Biochemist: The target is the stalk domain-containing protein from Paenibacillus peoriae, and the binder is a nanobody.
Target sequence: MQIIRSAIMVPLRVTVNPLNFKVQVGNEKETIVLDNGLVTTTLTIGTNNYYVQSSHAIGMSTPTKLSAAPTITKGNVYVPVEMYNILYSESACRI
Starting binder sequence: QVQLVESGGGLVQPGRSLRLSCAASGYTSNILIMAWYRQAPGKQRELVASILRSGTTEYADSVKGRFTISRDNGKNTVYLQMNSLKPEDTAVYYCNVGLYDYWGQGTQVTVSS

Predicted starting complex, target first:
Amino acid sequence: MQIIRSAIMVPLRVTVNPLNFKVQVGNEKETIVLDNGLVTTTLTIGTNNYYVQSSHAIGMSTPTKLSAAPTITKGNVYVPVEMYNILYSESACRI
Amino acid sequence: QVQLVESGGGLVQPGRSLRLSCAASGYTSNILIMAWYRQAPGKQRELVASILRSGTTEYADSVKGRFTISRDNGKNTVYLQMNSLKPEDTAVYYCNVGLYDYWGQGTQVTVSS
């Protein structure tokens, strides 16, 4: 479900590749962990809670809500378009 | 970092069945999305079916009711059972691990009289 959910959804790879995030499957079901050495993000398919924090943080941040939860459609993961701006801003602060 | 090995393709008559297999090496239980794509000559590669670690599936409209995707999480292996094959199913079938840009070399399926 892309534009139909009242949110602009883009492929995860389009969002994270320009910012050099590694993409890993998390230990929990349908959880994905993103990390670029500066920022780490945990997201769960279908849950509008994005845990964004320093890659060196201990424990879990408070969640951030975006315009939609991450989804999977036709074998690809989609996230709200504004996620790029959040990840960019958080990464730039930690250079 | 992933090596994908497809098997099970071949030449069959219309109406027959084939079962494709794809084993992913280098992974254990951490593969979220496994999928089958196909590409016929002169056409774009298209999704045939996908399956999540949870067992949730998705199918292309053209194969619904005829094809069944399944996976063995313990072996990181995905299967595609293809029933009632038609000549338009003729293509190279590729295994894919969805979050990564890793593809197998493909297995040819030819459905012809």
The structures and the binding effects we discuss are all computed, plausible perhaps, but never measured.

Biochemist: First mutant: Leu32→Ile, in CDR1, counting residues straight along the chain. The starting model shows no trustworthy contacts for Leu32. Does this swap enhance predicted binding to the target?

Structural biologist: No, it is predicted to reduce binding, so the starting binder stays the parent. Ile32 has no reliable placement either, so the contacts can't explain the drop. The two side chains are equally greasy and differ mainly in shape.

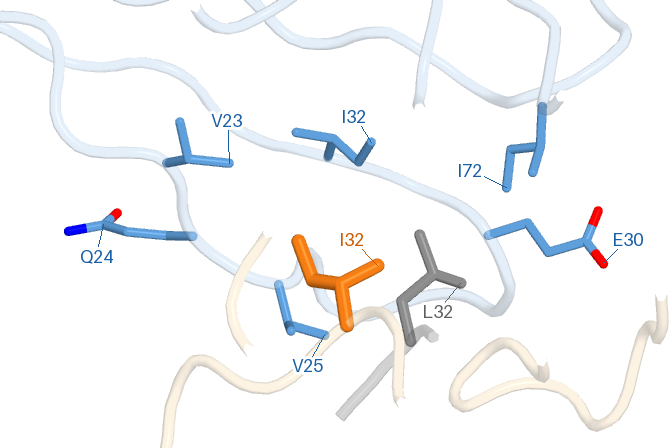
Close-up of Leu32→Ile, with the old side chain in gray, the new one in orange and target residues including Val25, Glu30 and Ile72 in blue. Only one of the repeated predictions is pictured each time, with dashes for its possible hydrogen bonds; some don't hold up in repeat predictions, and the text doesn't count them.

Biochemist: Next, Leu52→Ser in CDR2. Leu52 has no dependable contacts in the parent model. In which direction does the swap push predicted binding?

Structural biologist: Upward, by prediction, and Ser52 is carried forward into a new parent. The model now places Ser52 in a hydrogen bond with the target's Glu30. A likely reason is that serine's hydroxyl can pair with an acidic side chain, which leucine cannot do.

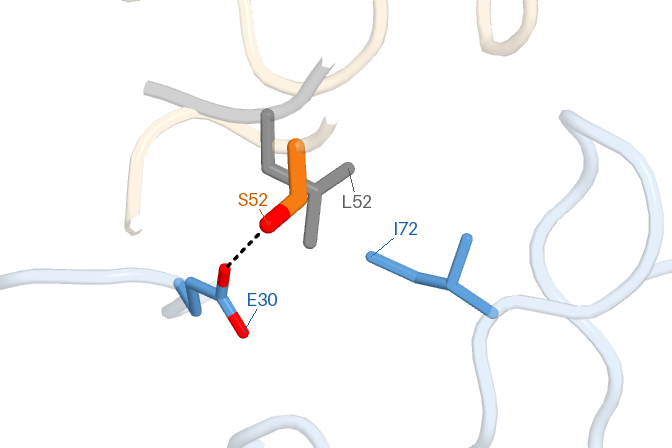
Close-up of Leu52→Ser, with the target's Glu30 and Ile72.

Biochemist: Thr56→Lys, also in CDR2. In the parent, Thr56 makes no steady contact with the target. Give me a call: keep, cut, or indifferent?

Structural biologist: Indifferent; predicted binding is about flat, and the parent keeps Thr56. Lys56 only grazes the target's Ile72. Elsewhere, Arg53 gains a hydrogen bond to the backbone of Lys29, while Tyr100 loses one to the backbone of Val25. Position 56 probably sits too far out on the edge for its side chain to matter much.

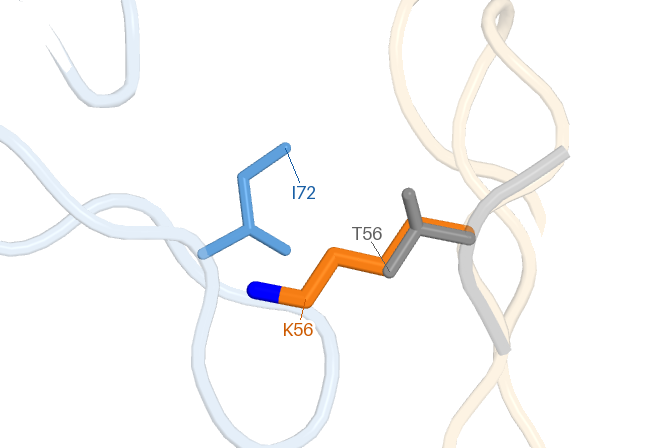
Close-up of Thr56→Lys, with the target's Ile72.

Biochemist: Glu58→Asp, in CDR2. Glu58 rests against the target's Thr73 and hydrogen-bonds to the backbone of Lys74. What would you expect if this swap were applied?

Structural biologist: Expect much stronger binding, on the prediction, so Asp58 joins the parent. Asp58 keeps the hydrogen bond and the contact with Thr73, and now also lies against Lys74. Arg53 gains a hydrogen bond to the backbone of Lys29, and its own backbone bonds to Glu30. The shorter acid may simply fit better beside Lys74 while keeping its negative charge, though the local change looks small for so large a predicted gain.

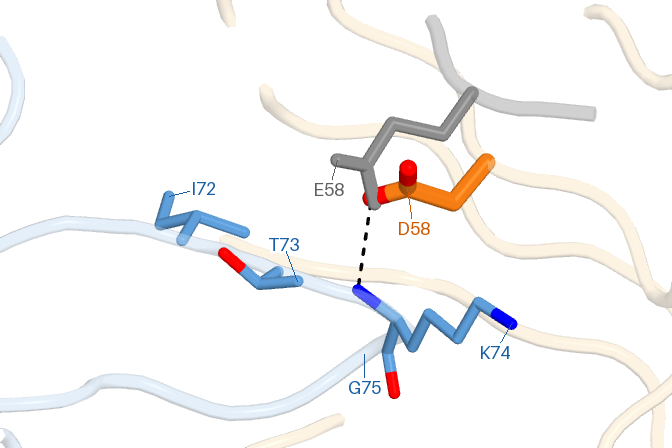
Close-up of Glu58→Asp, with the target's Thr73, Lys74 and Gly75.

Biochemist: Arg53→Leu, in CDR2. The Arg53 side chain hydrogen-bonds to the backbone of the target's Gly26 and Lys29, and its own backbone bonds to Glu30. Would this be considered an affinity-maturing change?

Structural biologist: No, it is predicted to erode affinity, and Arg53 stays. Leu53 merely brushes Glu30. Leu32 and Tyr100 also lose their packing against Val25, and Asp58 its contact with Thr73. Leucine's nonpolar side chain can't replace arginine's hydrogen bonds, which probably accounts for much of the loss.

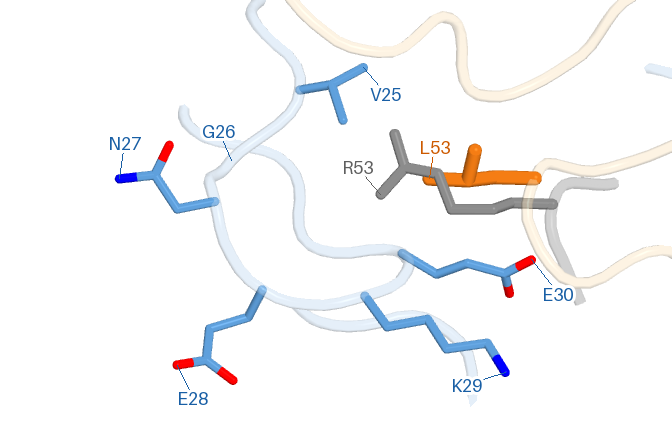
Close-up of Arg53→Leu, with the target's Gly26, Lys29 and Glu30.

Biochemist: Asn30→Asp, in CDR1. Asn30 lies against the target's Val25 and hydrogen-bonds to its backbone. Does the mutant enhance predicted binding?

Structural biologist: No, it is predicted to reduce binding, so Asn30 remains. Asp30 has only a faint contact with Val25, and Asp58 loses its packing on Thr73. The two side chains are nearly the same size, so the added negative charge is the likelier culprit.

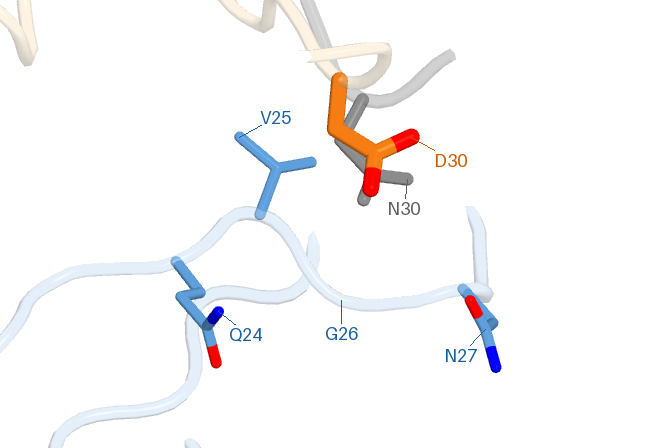
Close-up of Asn30→Asp, with the target's Val25, Gly26 and Asn27.

Biochemist: Back to position 53, now Arg53→His. The parent is unchanged, so Arg53 still bonds to the backbone of Gly26 and Lys29, and through its own backbone to Glu30. In which direction is the push?

Structural biologist: Downward, by prediction, and the parent stands. His53 skims Lys29 and Glu30 without any of those hydrogen bonds, and Leu32 loses its packing on Val25. Histidine is polar but shorter than arginine, so it may not reach far enough.

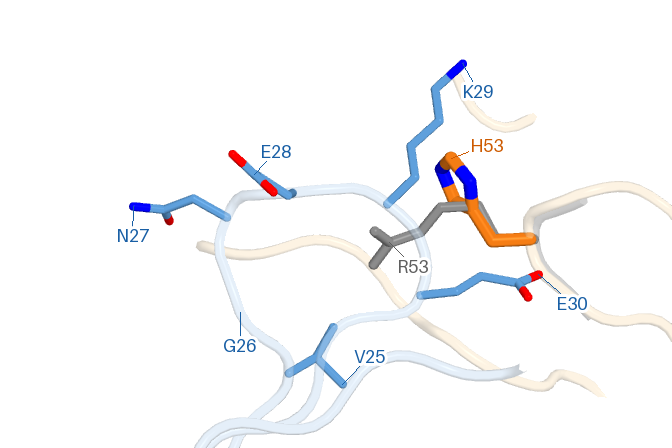
Close-up of Arg53→His, with the target's Gly26, Lys29 and Glu30.

Biochemist: Ser50→Gly, in CDR2. Ser50 hydrogen-bonds to the backbone of the target's Gly75. Keep, cut, or indifferent?

Structural biologist: Cut; predicted binding worsens sharply, and Ser50 stays. The model no longer gives a reliable placement for this mutant. Glycine has no side chain with which to make serine's hydrogen bond, a plausible part of the cost.

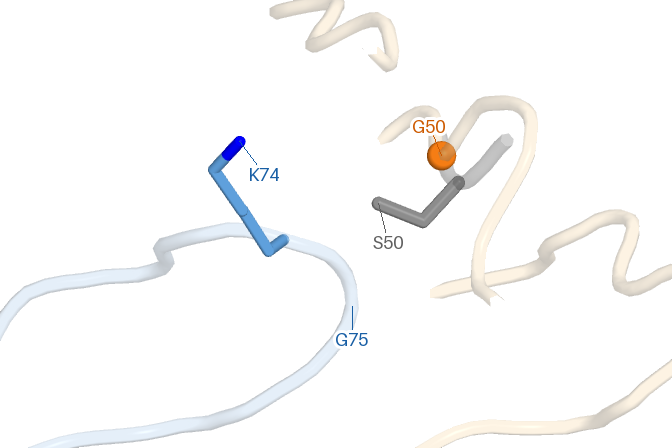
Close-up of Ser50→Gly, with the target's Lys74 and Gly75.

Biochemist: Gly98→Asp, in CDR3. Gly98 only just meets the target's Gly75. What would you expect here?

Structural biologist: Expect weaker binding, according to the prediction; the parent keeps Gly98. Asp98 makes slight contact with Gly75 and Asn76. Meanwhile Asp58 loses its packing on Thr73, Leu99 its packing on Val77, and Tyr100 a hydrogen bond to the backbone of Val23. The new charge finds no clear partner, which may be why it doesn't pay for those losses.

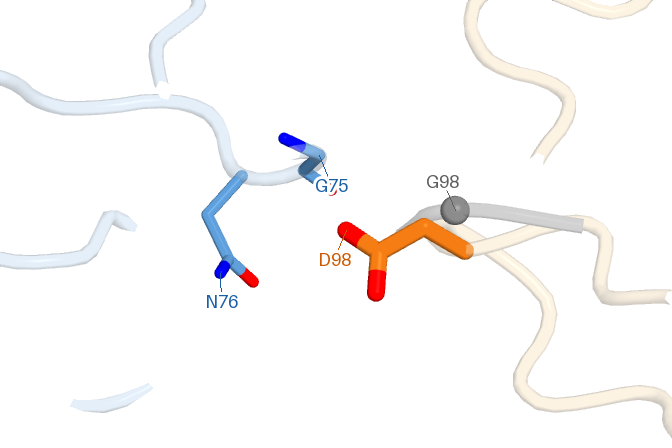
Close-up of Gly98→Asp, with the target's Gly75 and Asn76.

Biochemist: A double mutant: Tyr59→Lys in CDR2 with Leu99→Lys in CDR3. Tyr59 lightly touches the target's Lys74. Leu99 packs against Ile32 and Val77, and its backbone hydrogen-bonds to Arg13. Would the pair mature affinity?

Structural biologist: No, the pair is predicted to erode affinity badly, and neither swap is kept. No trustworthy pose remains. Both swaps put a positive charge where the parent sits near a basic target residue, Lys74 or Arg13, so repulsion may contribute. The two were never separated, so neither can be blamed alone.

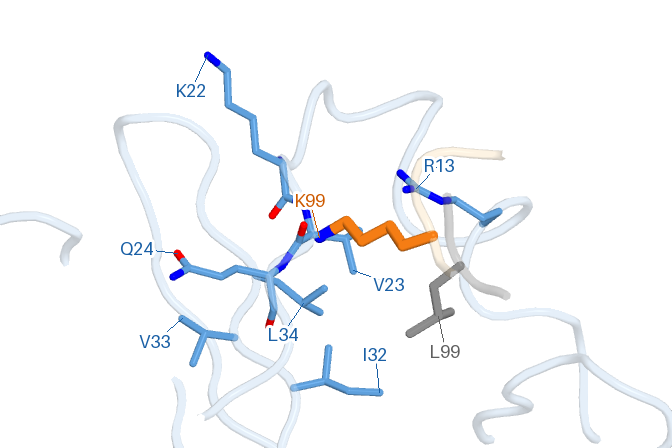
Close-up of Leu99→Lys, with the mutant laid onto the earlier design's pose beside the target's Arg13, Val23 and Ile32.

Biochemist: Another pair, both in CDR3: Gly98→Pro and Tyr100→Asp. Gly98 has its slight contact with Gly75. Tyr100 packs on Val25 and hydrogen-bonds to the backbone of Val23 and Val25. Does this mutant enhance predicted binding?

Structural biologist: Yes, it is predicted to enhance binding, and both swaps go into a new parent. Pro98 packs on Gly75, and Asp100 forms a salt bridge with the target's Arg13. Asn30 now hydrogen-bonds to the backbone of Gly26, and Arg53 to that of Asn27. In exchange, Leu99 gives up Ile32 and Val77, and Asp58 gives up Thr73. The attraction between Asp100 and Arg13 is an appealing explanation, but the swaps came together, so the credit can't be divided.

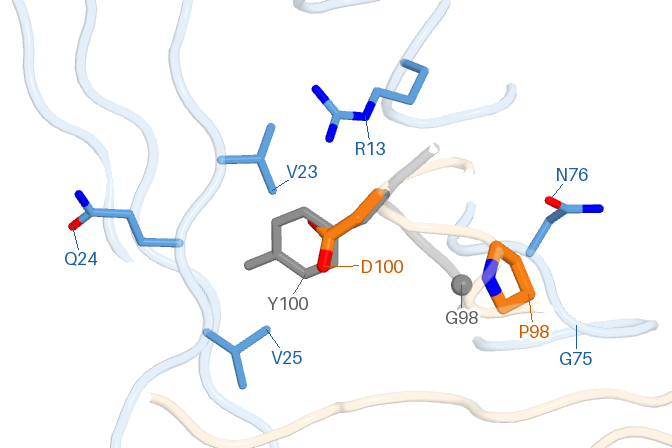
Close-up of Gly98→Pro and Tyr100→Asp, with the target's Arg13, Val25 and Gly75.

Biochemist: Leu32→Ile, this time in the new parent. Leu32 now packs against the target's Val25, Glu30, Ile32 and Ile72. Which direction?

Structural biologist: Downward, by prediction, so Leu32 stays. The isoleucine keeps the other contacts but loses the target's Ile72. Leu99 regains packing on Ile32 and Val77, yet Asn30 loses its bond to Gly26 and Arg53 its bonds to Asn27 and Lys29. With greasiness matched, side-chain shape is the probable difference.

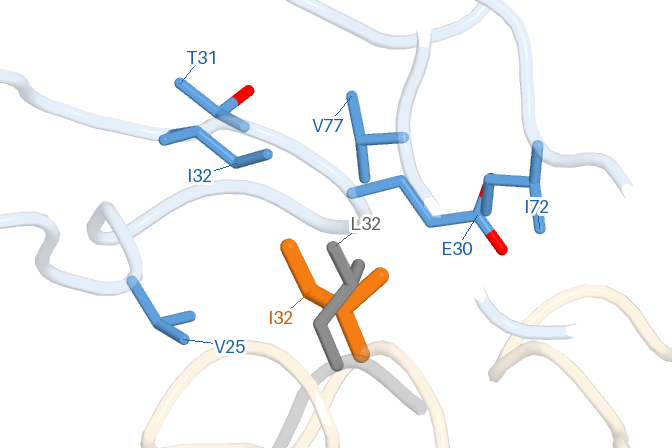
Close-up of Leu32→Ile in the newer parent, with the target's Val25, Glu30, Ile32 and Ile72.

Biochemist: Arg53→Ala. Arg53 now hydrogen-bonds to the backbone of Asn27 and Lys29, with its own backbone still bonded to Glu30. Your call?

Structural biologist: Cut; binding is predicted to worsen, and the parent holds. Ala53 has just a passing contact with Glu30. Alanine's small, nonpolar side chain can't make arginine's hydrogen bonds, which likely explains the drop.

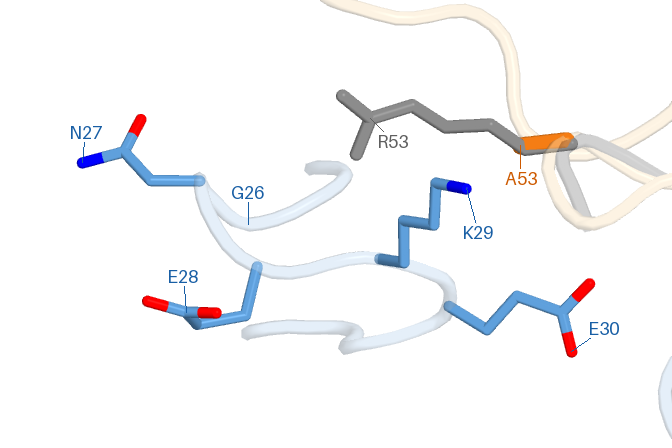
Close-up of Arg53→Ala, with the target's Asn27, Lys29 and Glu30.

Biochemist: Thr56→Lys in this parent, where Thr56 still has no steady contact. What would you expect?

Structural biologist: Expect roughly unchanged binding, on the prediction; Thr56 stays. Lys56 does form a hydrogen bond to the backbone of Ile72. A bond at this outer position may add little overall.

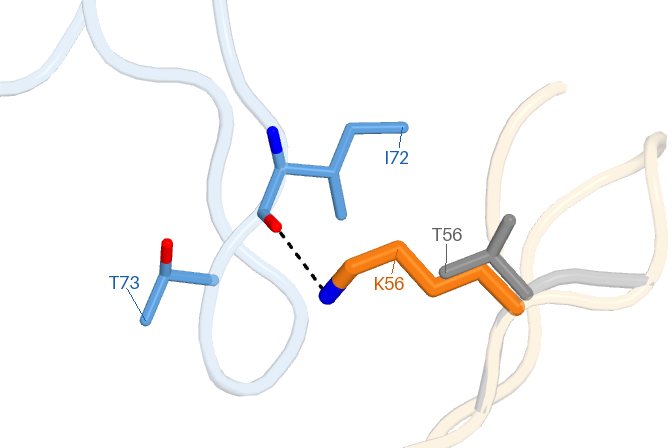
Close-up of Thr56→Lys in the newer parent, with the target's Ile72 and Thr73.

Biochemist: Asn30→Asp in this parent, where Asn30 hydrogen-bonds to the backbone of Gly26. Affinity-maturing?

Structural biologist: No, it is predicted to erode affinity severely, and Asn30 stays. Asp30 is left with a marginal contact to Val25. Leu32 loses Ile72, while Arg53 loses its bond to Asn27 and its backbone bond to Glu30. As the size hardly changes, the negative charge is again the likely problem.

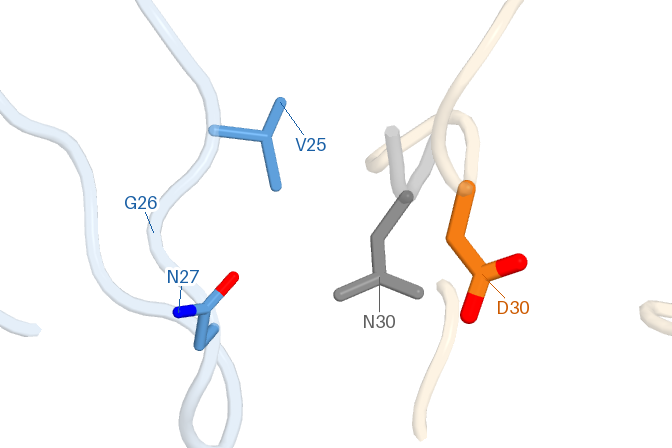
Close-up of Asn30→Asp in the newer parent, with the target's Val25, Gly26 and Asn27.

Biochemist: Ser50→Asn. Ser50 hydrogen-bonds to the backbone of Gly75. Does this one enhance predicted binding?

Structural biologist: No, it is predicted to reduce binding, so Ser50 remains. Asn50 packs on Gly75 but lacks the hydrogen bond, and Asp58 loses both its hydrogen bond and its packing at Lys74. Asparagine is polar too, so its extra bulk may be what disturbs this spot.

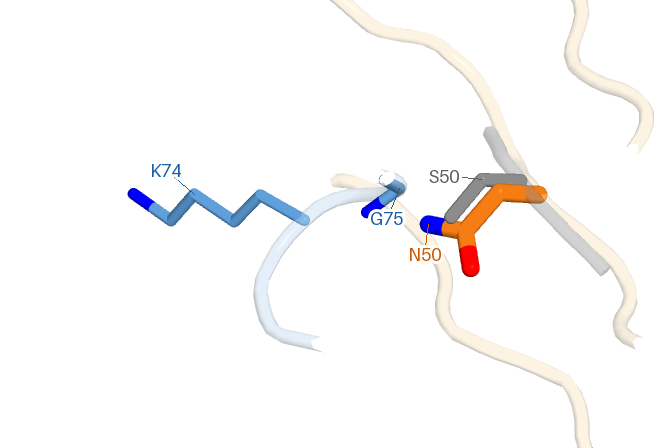
Close-up of Ser50→Asn, with the target's Lys74 and Gly75.

Biochemist: And Ser52→Asp. Ser52 hydrogen-bonds to the target's Glu30. Which way?

Structural biologist: Sharply downward, by prediction, and the parent keeps Ser52. Asp52 packs on Ile72 but puts its negative charge close to that of Glu30, and Arg53 loses its backbone bond to Glu30. Repulsion between the two acids is the probable cause.

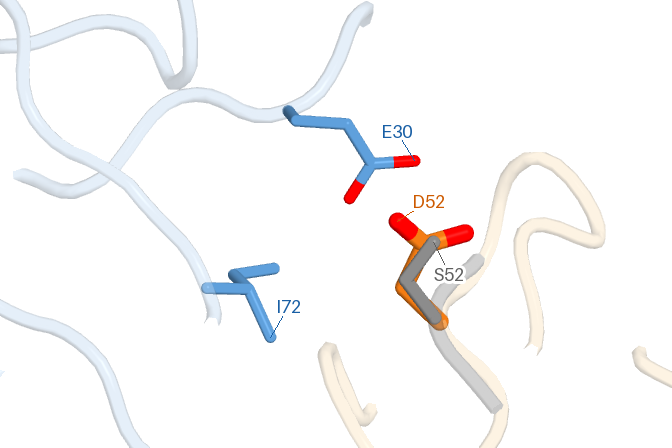
Close-up of Ser52→Asp, with the target's Glu30 and Ile72.

Biochemist: Which binder comes out on top?

Structural biologist: The parent carrying Leu52→Ser, Glu58→Asp, Gly98→Pro and Tyr100→Asp. It is predicted to bind far better than the start, with moderate confidence in the modelled interface.
Final binder sequence: QVQLVESGGGLVQPGRSLRLSCAASGYTSNILIMAWYRQAPGKQRELVASISRSGTTDYADSVKGRFTISRDNGKNTVYLQMNSLKPEDTAVYYCNVPLDDYWGQGTQVTVSS

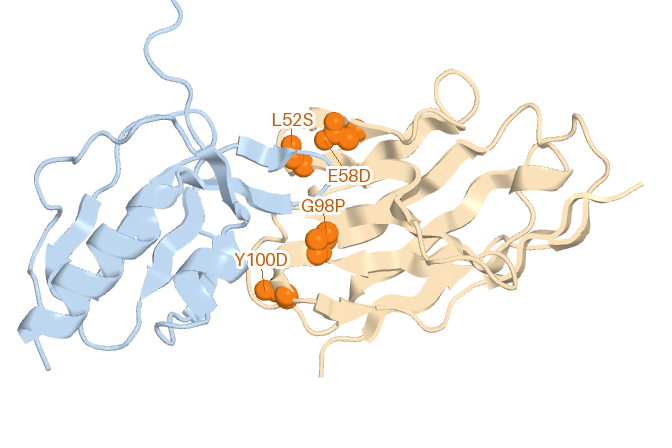
The whole final complex, with the target in pale blue, the binder in pale orange and the side chains that differ from the start as orange spheres.

Biochemist: So what does this target want from a binder?

Structural biologist: The predictions favor a polar CDR2 above all. Position 53 wants arginine, whose side chain bonds to the backbone of the target's 26–29 loop; leucine, histidine and alanine all fall short. Position 52 wants a small, uncharged polar residue beside Glu30: serine is favored over leucine and, in a later parent, over aspartate. Position 50 also suits serine, with glycine and asparagine both predicted worse. Position 58 wants an acid next to Lys74, and the shorter aspartate is favored over glutamate.

In CDR1, the predictions favor neutral asparagine at 30 and leucine at 32, where it can pack on Val25 and Ile72. In CDR3, proline at 98 with aspartate at 100 is favored as a pair, with Arg13 a sensible partner for the acid; their separate shares are unknown. Position 56 looks tolerant.

What to avoid is negative charge at 30 or beside Glu30, and loss of arginine at 53. Lysines at 59 and 99 together are also predicted to be costly, though which does the harm is unresolved. Acids look useful here only where the target offers a basic partner.